# Mutating a minibinder against an Alistipes response regulator receiver domain protein

Target sequence: MDKQKIFVVDDKDMIGKIIMACLGRDYDCRYFDSPKPVLEQMEAGDLPDLIISDIRMPDMRGDEFLHAVKSDERFRHIRMVMLSSEDSTSERIQLLQDGAEDYIVKPFNPMELKVRIEKFLK

Starting binder: DETREFVEYLARVFDPPYDVPFTPEFFEYFDAERVIEALEELAREADEEQRRKIERILRAFRRAAAQ

The predicted pose of the binder on its target:
């Protein structure tokens, strides 16, 4: 049985490595340092089961990325979990209303991340 | 130094005996000897309470690296 696919999008290399190390045995994890290559890959028909994305990224912010995914009928079914360096109630509410499944504040424990995302995957 | 940044991250989020599952894939991204050296260095810089925490992390990490 093929592993479920997770796209991890974070411009900070260390965070990507931590997530890949924790989740990579159980899931097919692919790391990207920005959303645009992810969108290009999805346009080509390579869709993940889950996206884990940082909010604060230079070229395209994670909230813009969330909107891009959720506004497209081809992609809006894909679940997204957002990572934030700030604990902002207003930001959390907005992202959840925009369709994010969860909002997790950095620094996070990778085991907590694993437990939180398991309910969105089979 | 990326290794030092990672070790400081561990000290903030991981609290043994709640072990982090350092999988074999982890050691493809982080060199075990460098992580151990950085943890030891951080422990020498820390106060007594933080040193004990770092030493617990170090024991958990060494156990994982030995597998």

All structures and binding outcomes here come from computation, not measurement.

## Design 1: arginine in place of Glu37

In binder helix 3, arginine in place of Glu37 is predicted to be a neutral change. Neither side chain holds a contact with the target, which likely explains why reversing the charge matters so little. The starting binder remains the working design.

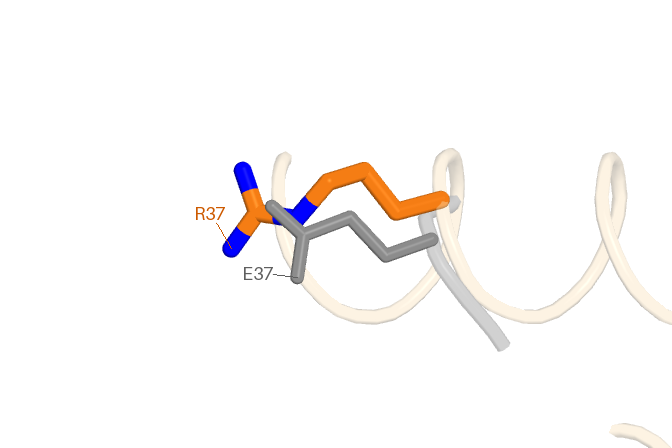
Arginine (orange) in place of Glu37 (gray), with no target residue (blue in the close-ups) near enough to draw. Each close-up shows one of several predicted models, with close polar atoms joined by dashes; the text counts only contacts that most of the models share.

## Design 2: valine in place of Tyr9

Valine in place of Tyr9, when put into the working design, shifts predicted binding unfavorably. The tyrosine lies against target Met14, Ile18 and Pro107 and hydrogen bonds to the backbone of Phe108. The variant cannot be placed reliably, but valine is presumably too short to span that surface, and it has no hydroxyl. Tyr9 stays.

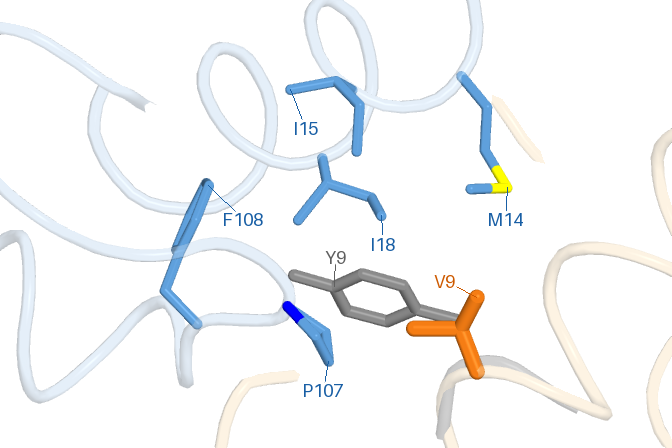
Valine in place of Tyr9, overlaid on the earlier pose, with target Met14, Ile18, Pro107 and Phe108.

## Design 3: arginine in place of Glu49

Arginine in place of Glu49 is expected to make no difference to binding. This helix 4 position has no lasting target contact with either residue. Elsewhere, binder Glu25 settles against target Arg25 without evident benefit, and the mutation is dropped.

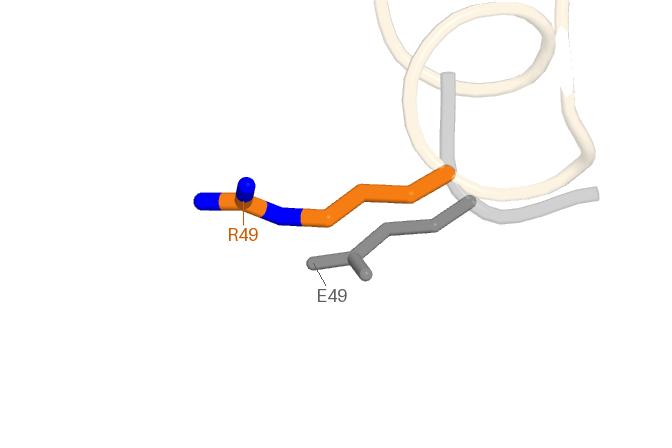
Arginine in place of Glu49, with no target residue close enough to show.

## Design 4: aspartate in place of Glu25

In helix 2, aspartate in place of Glu25 is modelled as neutral. The glutamate only grazes target Ala21, Gly24 and Arg25, while the shorter aspartate keeps the charge and rests on Ala21. Little seems to be gained or lost, and Glu25 stays.

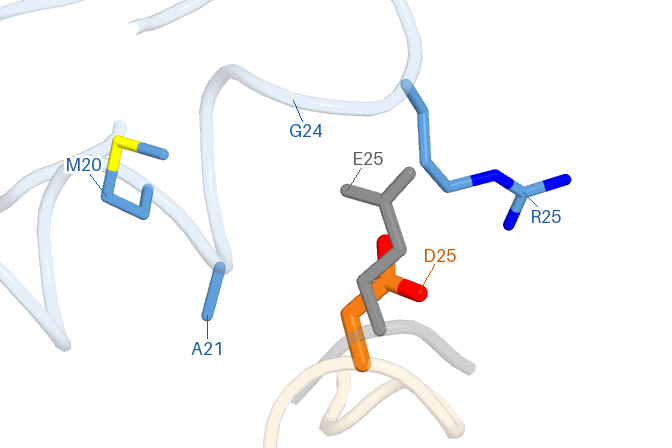
Aspartate in place of Glu25, beside target Met20, Ala21, Gly24 and Arg25.

## Design 5: isoleucine in place of Thr23, leucine in place of Phe26

Isoleucine in place of Thr23 and leucine in place of Phe26, added to the working design, produce a large favorable shift in predicted binding. Position 23 gives up its hydrogen bond to the backbone of target Ala21, while Leu26 touches target Ile18 as well as the Ala21 that phenylalanine reached.

Also in helix 2, binder Asp19 gains a hydrogen bond to target Asn109, and binder Phe22 meets target Ala21 and Cys22. The helix may be seating better, though neither mutation can be credited alone. This becomes the working design.

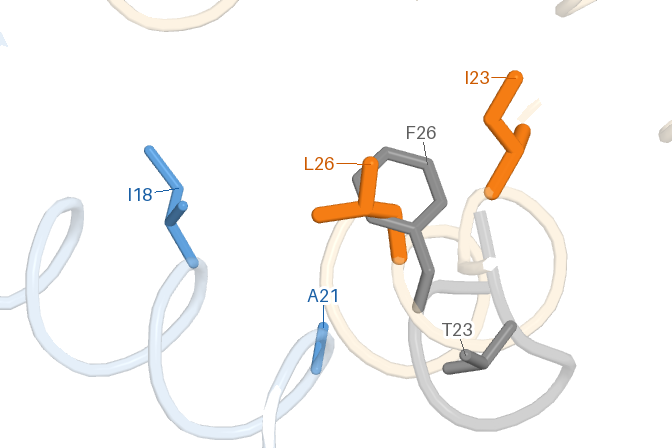
Isoleucine in place of Thr23 and leucine in place of Phe26, with target Ile18 and Ala21.

## Design 6: leucine in place of Pro21

Leucine in place of Pro21 makes no real difference to computed binding. The helix 2 proline sits against target Met111, whereas leucine only brushes target Arg25, so the proline's contact appears dispensable. The mutation is not kept.

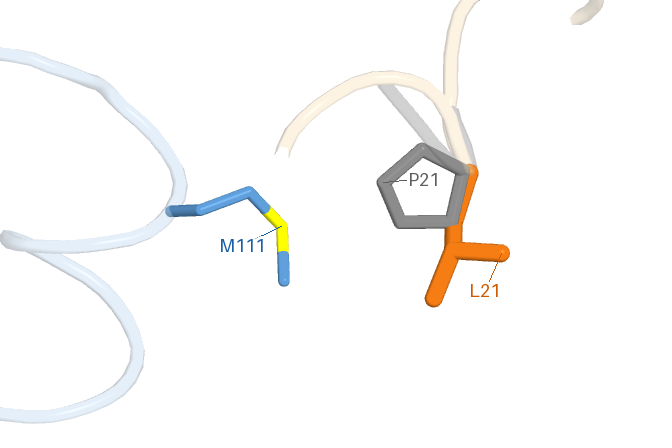
Leucine in place of Pro21, with target Met111.

## Design 7: asparagine in place of Asp19

Early in helix 2, asparagine in place of Asp19 gives a better predicted binder. The hydrogen bond to target Asn109 survives, but this residue's packing against Asn109 and Met111 disappears, as does binder Pro21's contact with Met111. Those losses don't explain the gain; perhaps a neutral amide is cheaper to withdraw from water than a carboxylate. Asn19 joins the working design.

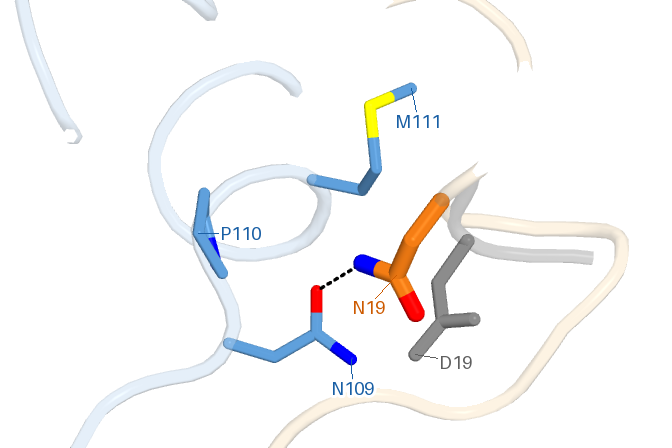
Asparagine in place of Asp19, with target Asn109, Pro110 and Met111.

## Design 8: alanine in place of Glu25, arginine in place of Glu49

Alanine in place of Glu25 and arginine in place of Glu49 move the working design's modelled binding in an unfavorable direction. By now Glu25 lies against target Ala21 and Arg25 and forms a salt bridge with the arginine. Alanine keeps only the Ala21 contact. Position 49 still has no steady partner, so the lost bridge is the likelier cause, despite new packing between binder Glu2 and target Lys17. Neither mutation is kept.

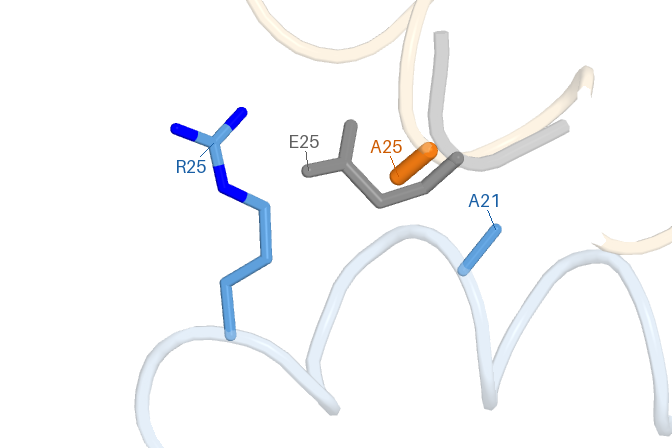
Alanine in place of Glu25, with target Ala21 and Arg25.

## Design 9: alanine in place of Glu25

Alanine in place of Glu25, on its own, is predicted to impair binding. Again it touches target Ala21 but loses Arg25. Isolating the mutation strengthens the inference that an acid facing this arginine is useful, and Glu25 stays.

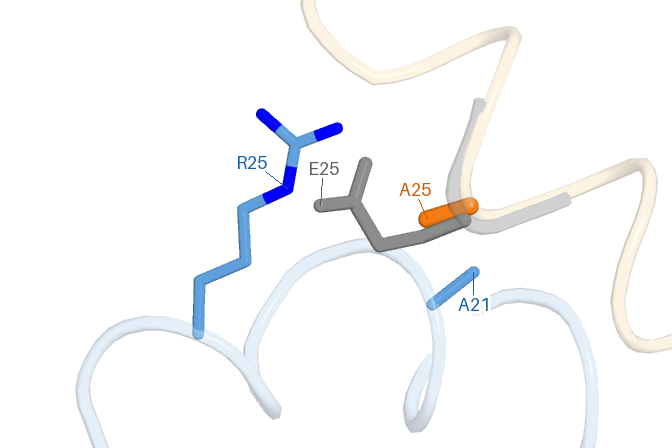
Alanine in place of Glu25, shown beside target Ala21 and Arg25.

## Design 10: alanine in place of Glu25, proline in place of Asp31

In helix 2 and the following loop, alanine in place of Glu25 and proline in place of Asp31 give a far worse predicted binder. The salt bridge goes again, and binder Phe22 loses target Ala21 and Pro110. Position 31 holds no target contact either way, but proline restricts the backbone and might disturb the neighboring helix. Both are discarded.

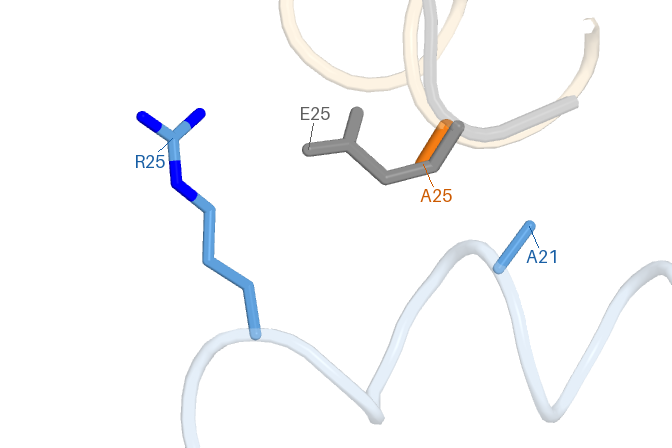
Target Ala21 and Arg25 next to alanine in place of binder Glu25.

## Design 11: glutamine in place of Tyr9, alanine in place of Glu25, isoleucines in place of Leu26 and Val35

Glutamine in place of Tyr9, alanine in place of Glu25 and isoleucines in place of Leu26 and Val35 shift the working design's computed binding sharply for the worse. No dependable pose emerges, so only the old contacts offer clues.

Tyr9 covers target Met14, Ile15, Ile18 and Pro107, Glu25 pairs with target Arg25, and Leu26 meets target Ile18 and Ala21. Val35 in helix 3 has no steady contact. Earlier designs make positions 9 and 25 suspects, but the blame cannot be divided. All four are dropped.

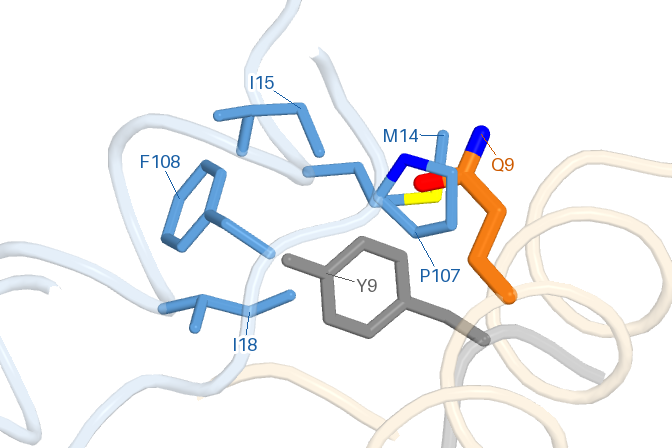
Glutamine in place of Tyr9, with target Met14, Ile15, Ile18, Pro107 and Phe108.

## Design 12: alanine in place of Glu2, valine in place of Arg12

Alanine in place of Glu2 with valine in place of Arg12 is expected to impair binding severely. In helix 1, Glu2 forms a salt bridge with target Lys17, despite the target's like-charged Asp13 nearby, and Arg12 leans on target Pro107. The variant's placement is uncertain, but short nonpolar residues plausibly sacrifice both interactions. Neither is tested alone or kept.

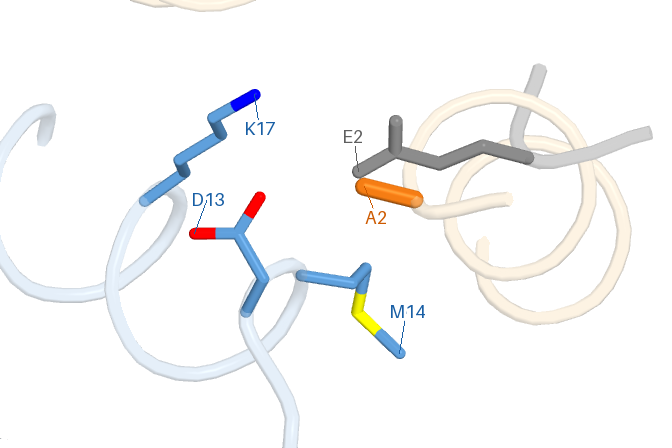
Alanine in place of Glu2, with target Asp13, Met14 and Lys17.

## Design 13: glutamine in place of Tyr29

At the end of helix 2, glutamine in place of Tyr29 makes a much poorer modelled binder. The tyrosine spreads across target Lys17, Met20 and Ala21, while glutamine reaches only Lys17. A narrow polar side chain seems a poor substitute for the broad ring, so Tyr29 stays.

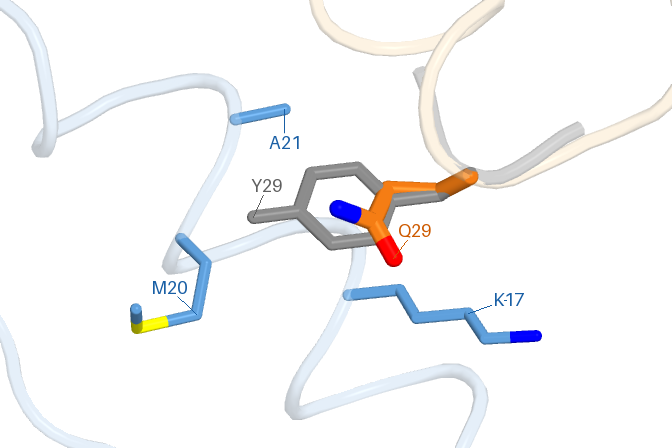
Glutamine in place of Tyr29, with target Lys17, Met20 and Ala21.

## Design 14: glutamate in place of Tyr29

Glutamate in place of Tyr29, introduced into the working design, causes a large unfavorable shift in predicted binding. It too touches only target Lys17, and no salt bridge appears despite the opposite charges. Both replacements suggest that covering target Met20 and Ala21 matters. The tyrosine is retained.

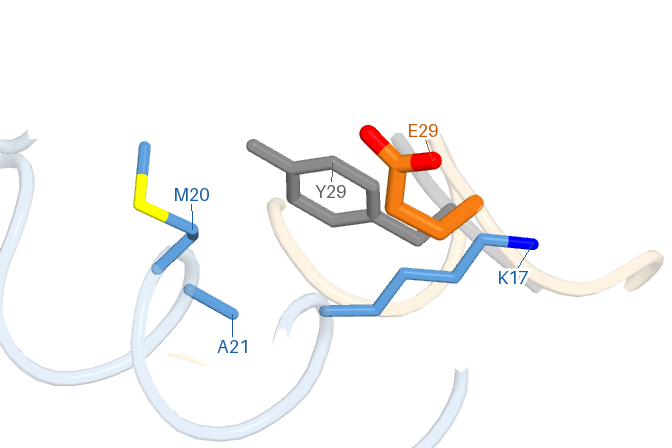
Glutamate in place of Tyr29, with target Lys17, Met20 and Ala21.

## Design 15: tyrosine in place of Phe6

Tyrosine in place of Phe6 is predicted to weaken binding greatly. Either ring contacts target Met14 and Ile18 from helix 1. However, binder Phe22 loses target Ala21 and Pro110, and binder Phe30 loses target Met14. The added hydroxyl may fit poorly in this greasy cluster and displace other side chains. Phe6 stays.

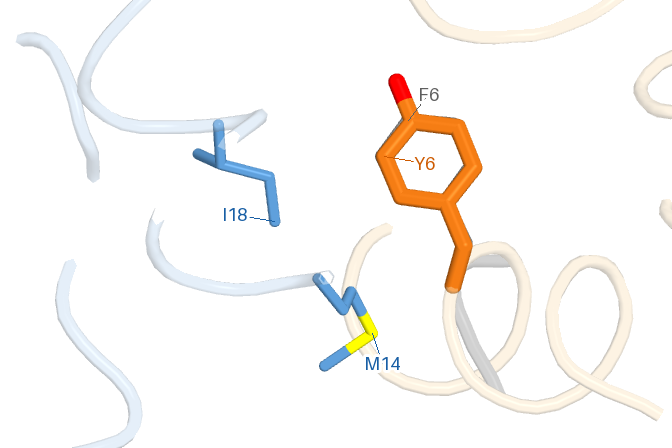
Tyrosine in place of Phe6, with target Met14 and Ile18.

## Design 16: glutamate in place of Pro17, tyrosine in place of Phe22, phenylalanine in place of Leu26, arginine in place of Glu37

Across helices 2 and 3, glutamate in place of Pro17, tyrosine in place of Phe22, phenylalanine in place of Leu26 and arginine in place of Glu37 yield a better predicted binder. Tyr22 keeps target Cys22 and Met111, trades Ala21 and Pro110 for Arg25, and hydrogen bonds to Lys114. The restored Phe26 adds target Cys22 to Ile18 and Ala21. Binder positions 17 and 37 have no steady contacts before or after.

Meanwhile, binder Glu2 gains packing against target Met14 and Lys17 and a hydrogen bond to the Met14 backbone, as binder Phe6 loses Met14. The two new rings are plausible contributors, but no variant isolates them. All four mutations enter the working design.

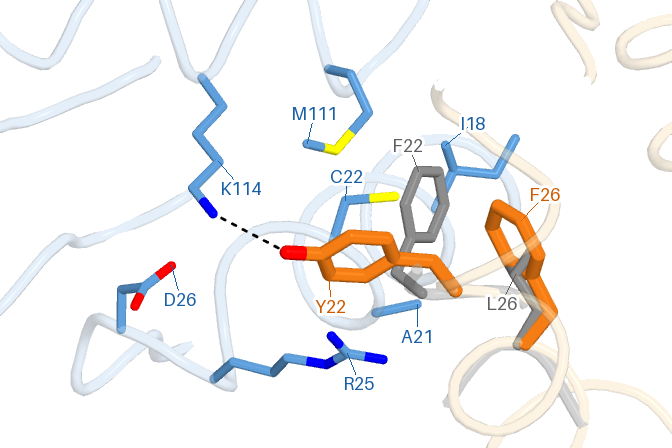
Tyrosine in place of Phe22 and phenylalanine in place of Leu26, with target Ile18, Ala21, Cys22, Arg25, Met111 and Lys114.

## Design 17: serine in place of Asn19, methionine in place of Glu25

Serine in place of Asn19 and methionine in place of Glu25, put into the working design, shift expected binding strongly for the worse. Serine still hydrogen bonds to target Asn109. Methionine still touches target Ala21 and Arg25 but cannot form the salt bridge.

Binder Pro21 loses a backbone hydrogen bond to target Arg25, binder Tyr22 loses contact with that arginine, and binder Glu2 loses its bond to target Met14. The missing charge fits the alanine results, although serine may contribute. Neither is kept.

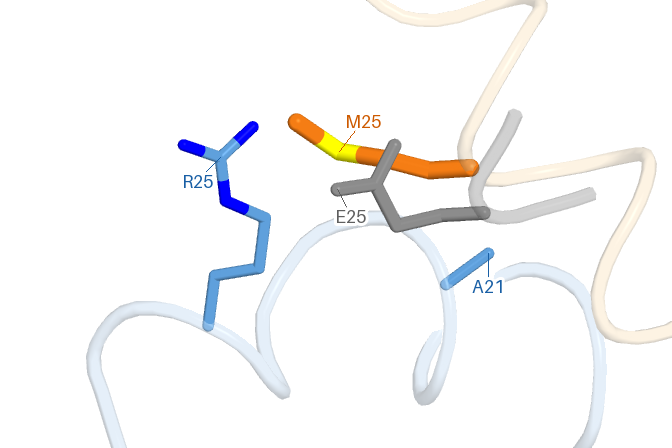
Methionine in place of Glu25, with target Ala21 and Arg25.

## What this target wants from a binder

The best overall is design 16: DETREFVEYLARVFDPEYNVPYIPEFFEYFDAERVIRALEELAREADEEQRRKIERILRAFRRAAAQ

It is predicted to bind far better than the start, from which it differs by Glu17, Asn19, Tyr22, Ile23 and Arg37.

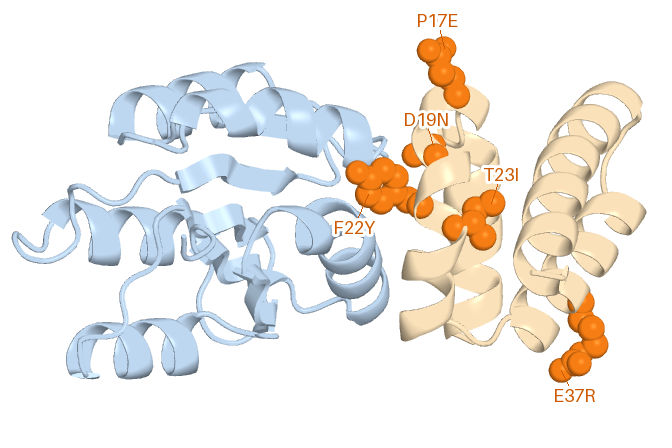
The final complex, with the target pale blue, the binder pale orange and side chains that differ from the start as orange spheres.

The predictions favor a largely aromatic binder face. Phe6 and Tyr9 cover target Ile18, with Tyr9 also bonding to the target backbone at Phe108. Tyr29 spans target Lys17, Met20 and Ala21, and position 26 accommodates leucine or phenylalanine over target Ile18 and Ala21. Binder Val13 and Phe30 add nonpolar contacts but are untested.

Around that face, the models favor matched polar partners: an acid at 25 for target Arg25, and asparagine over aspartate at 19 for target Asn109. Binder Glu2 at target Lys17, Arg12 at target Pro107 and Tyr22 at target Lys114 also look useful, though only from combined mutations.

The predictions argue against smaller, nonaromatic residues at binder positions 9 and 29, a hydroxyl on Phe6 and an uncharged residue at 25. Charge reversals away from the interface, at 37 or 49, bring no computed benefit alone.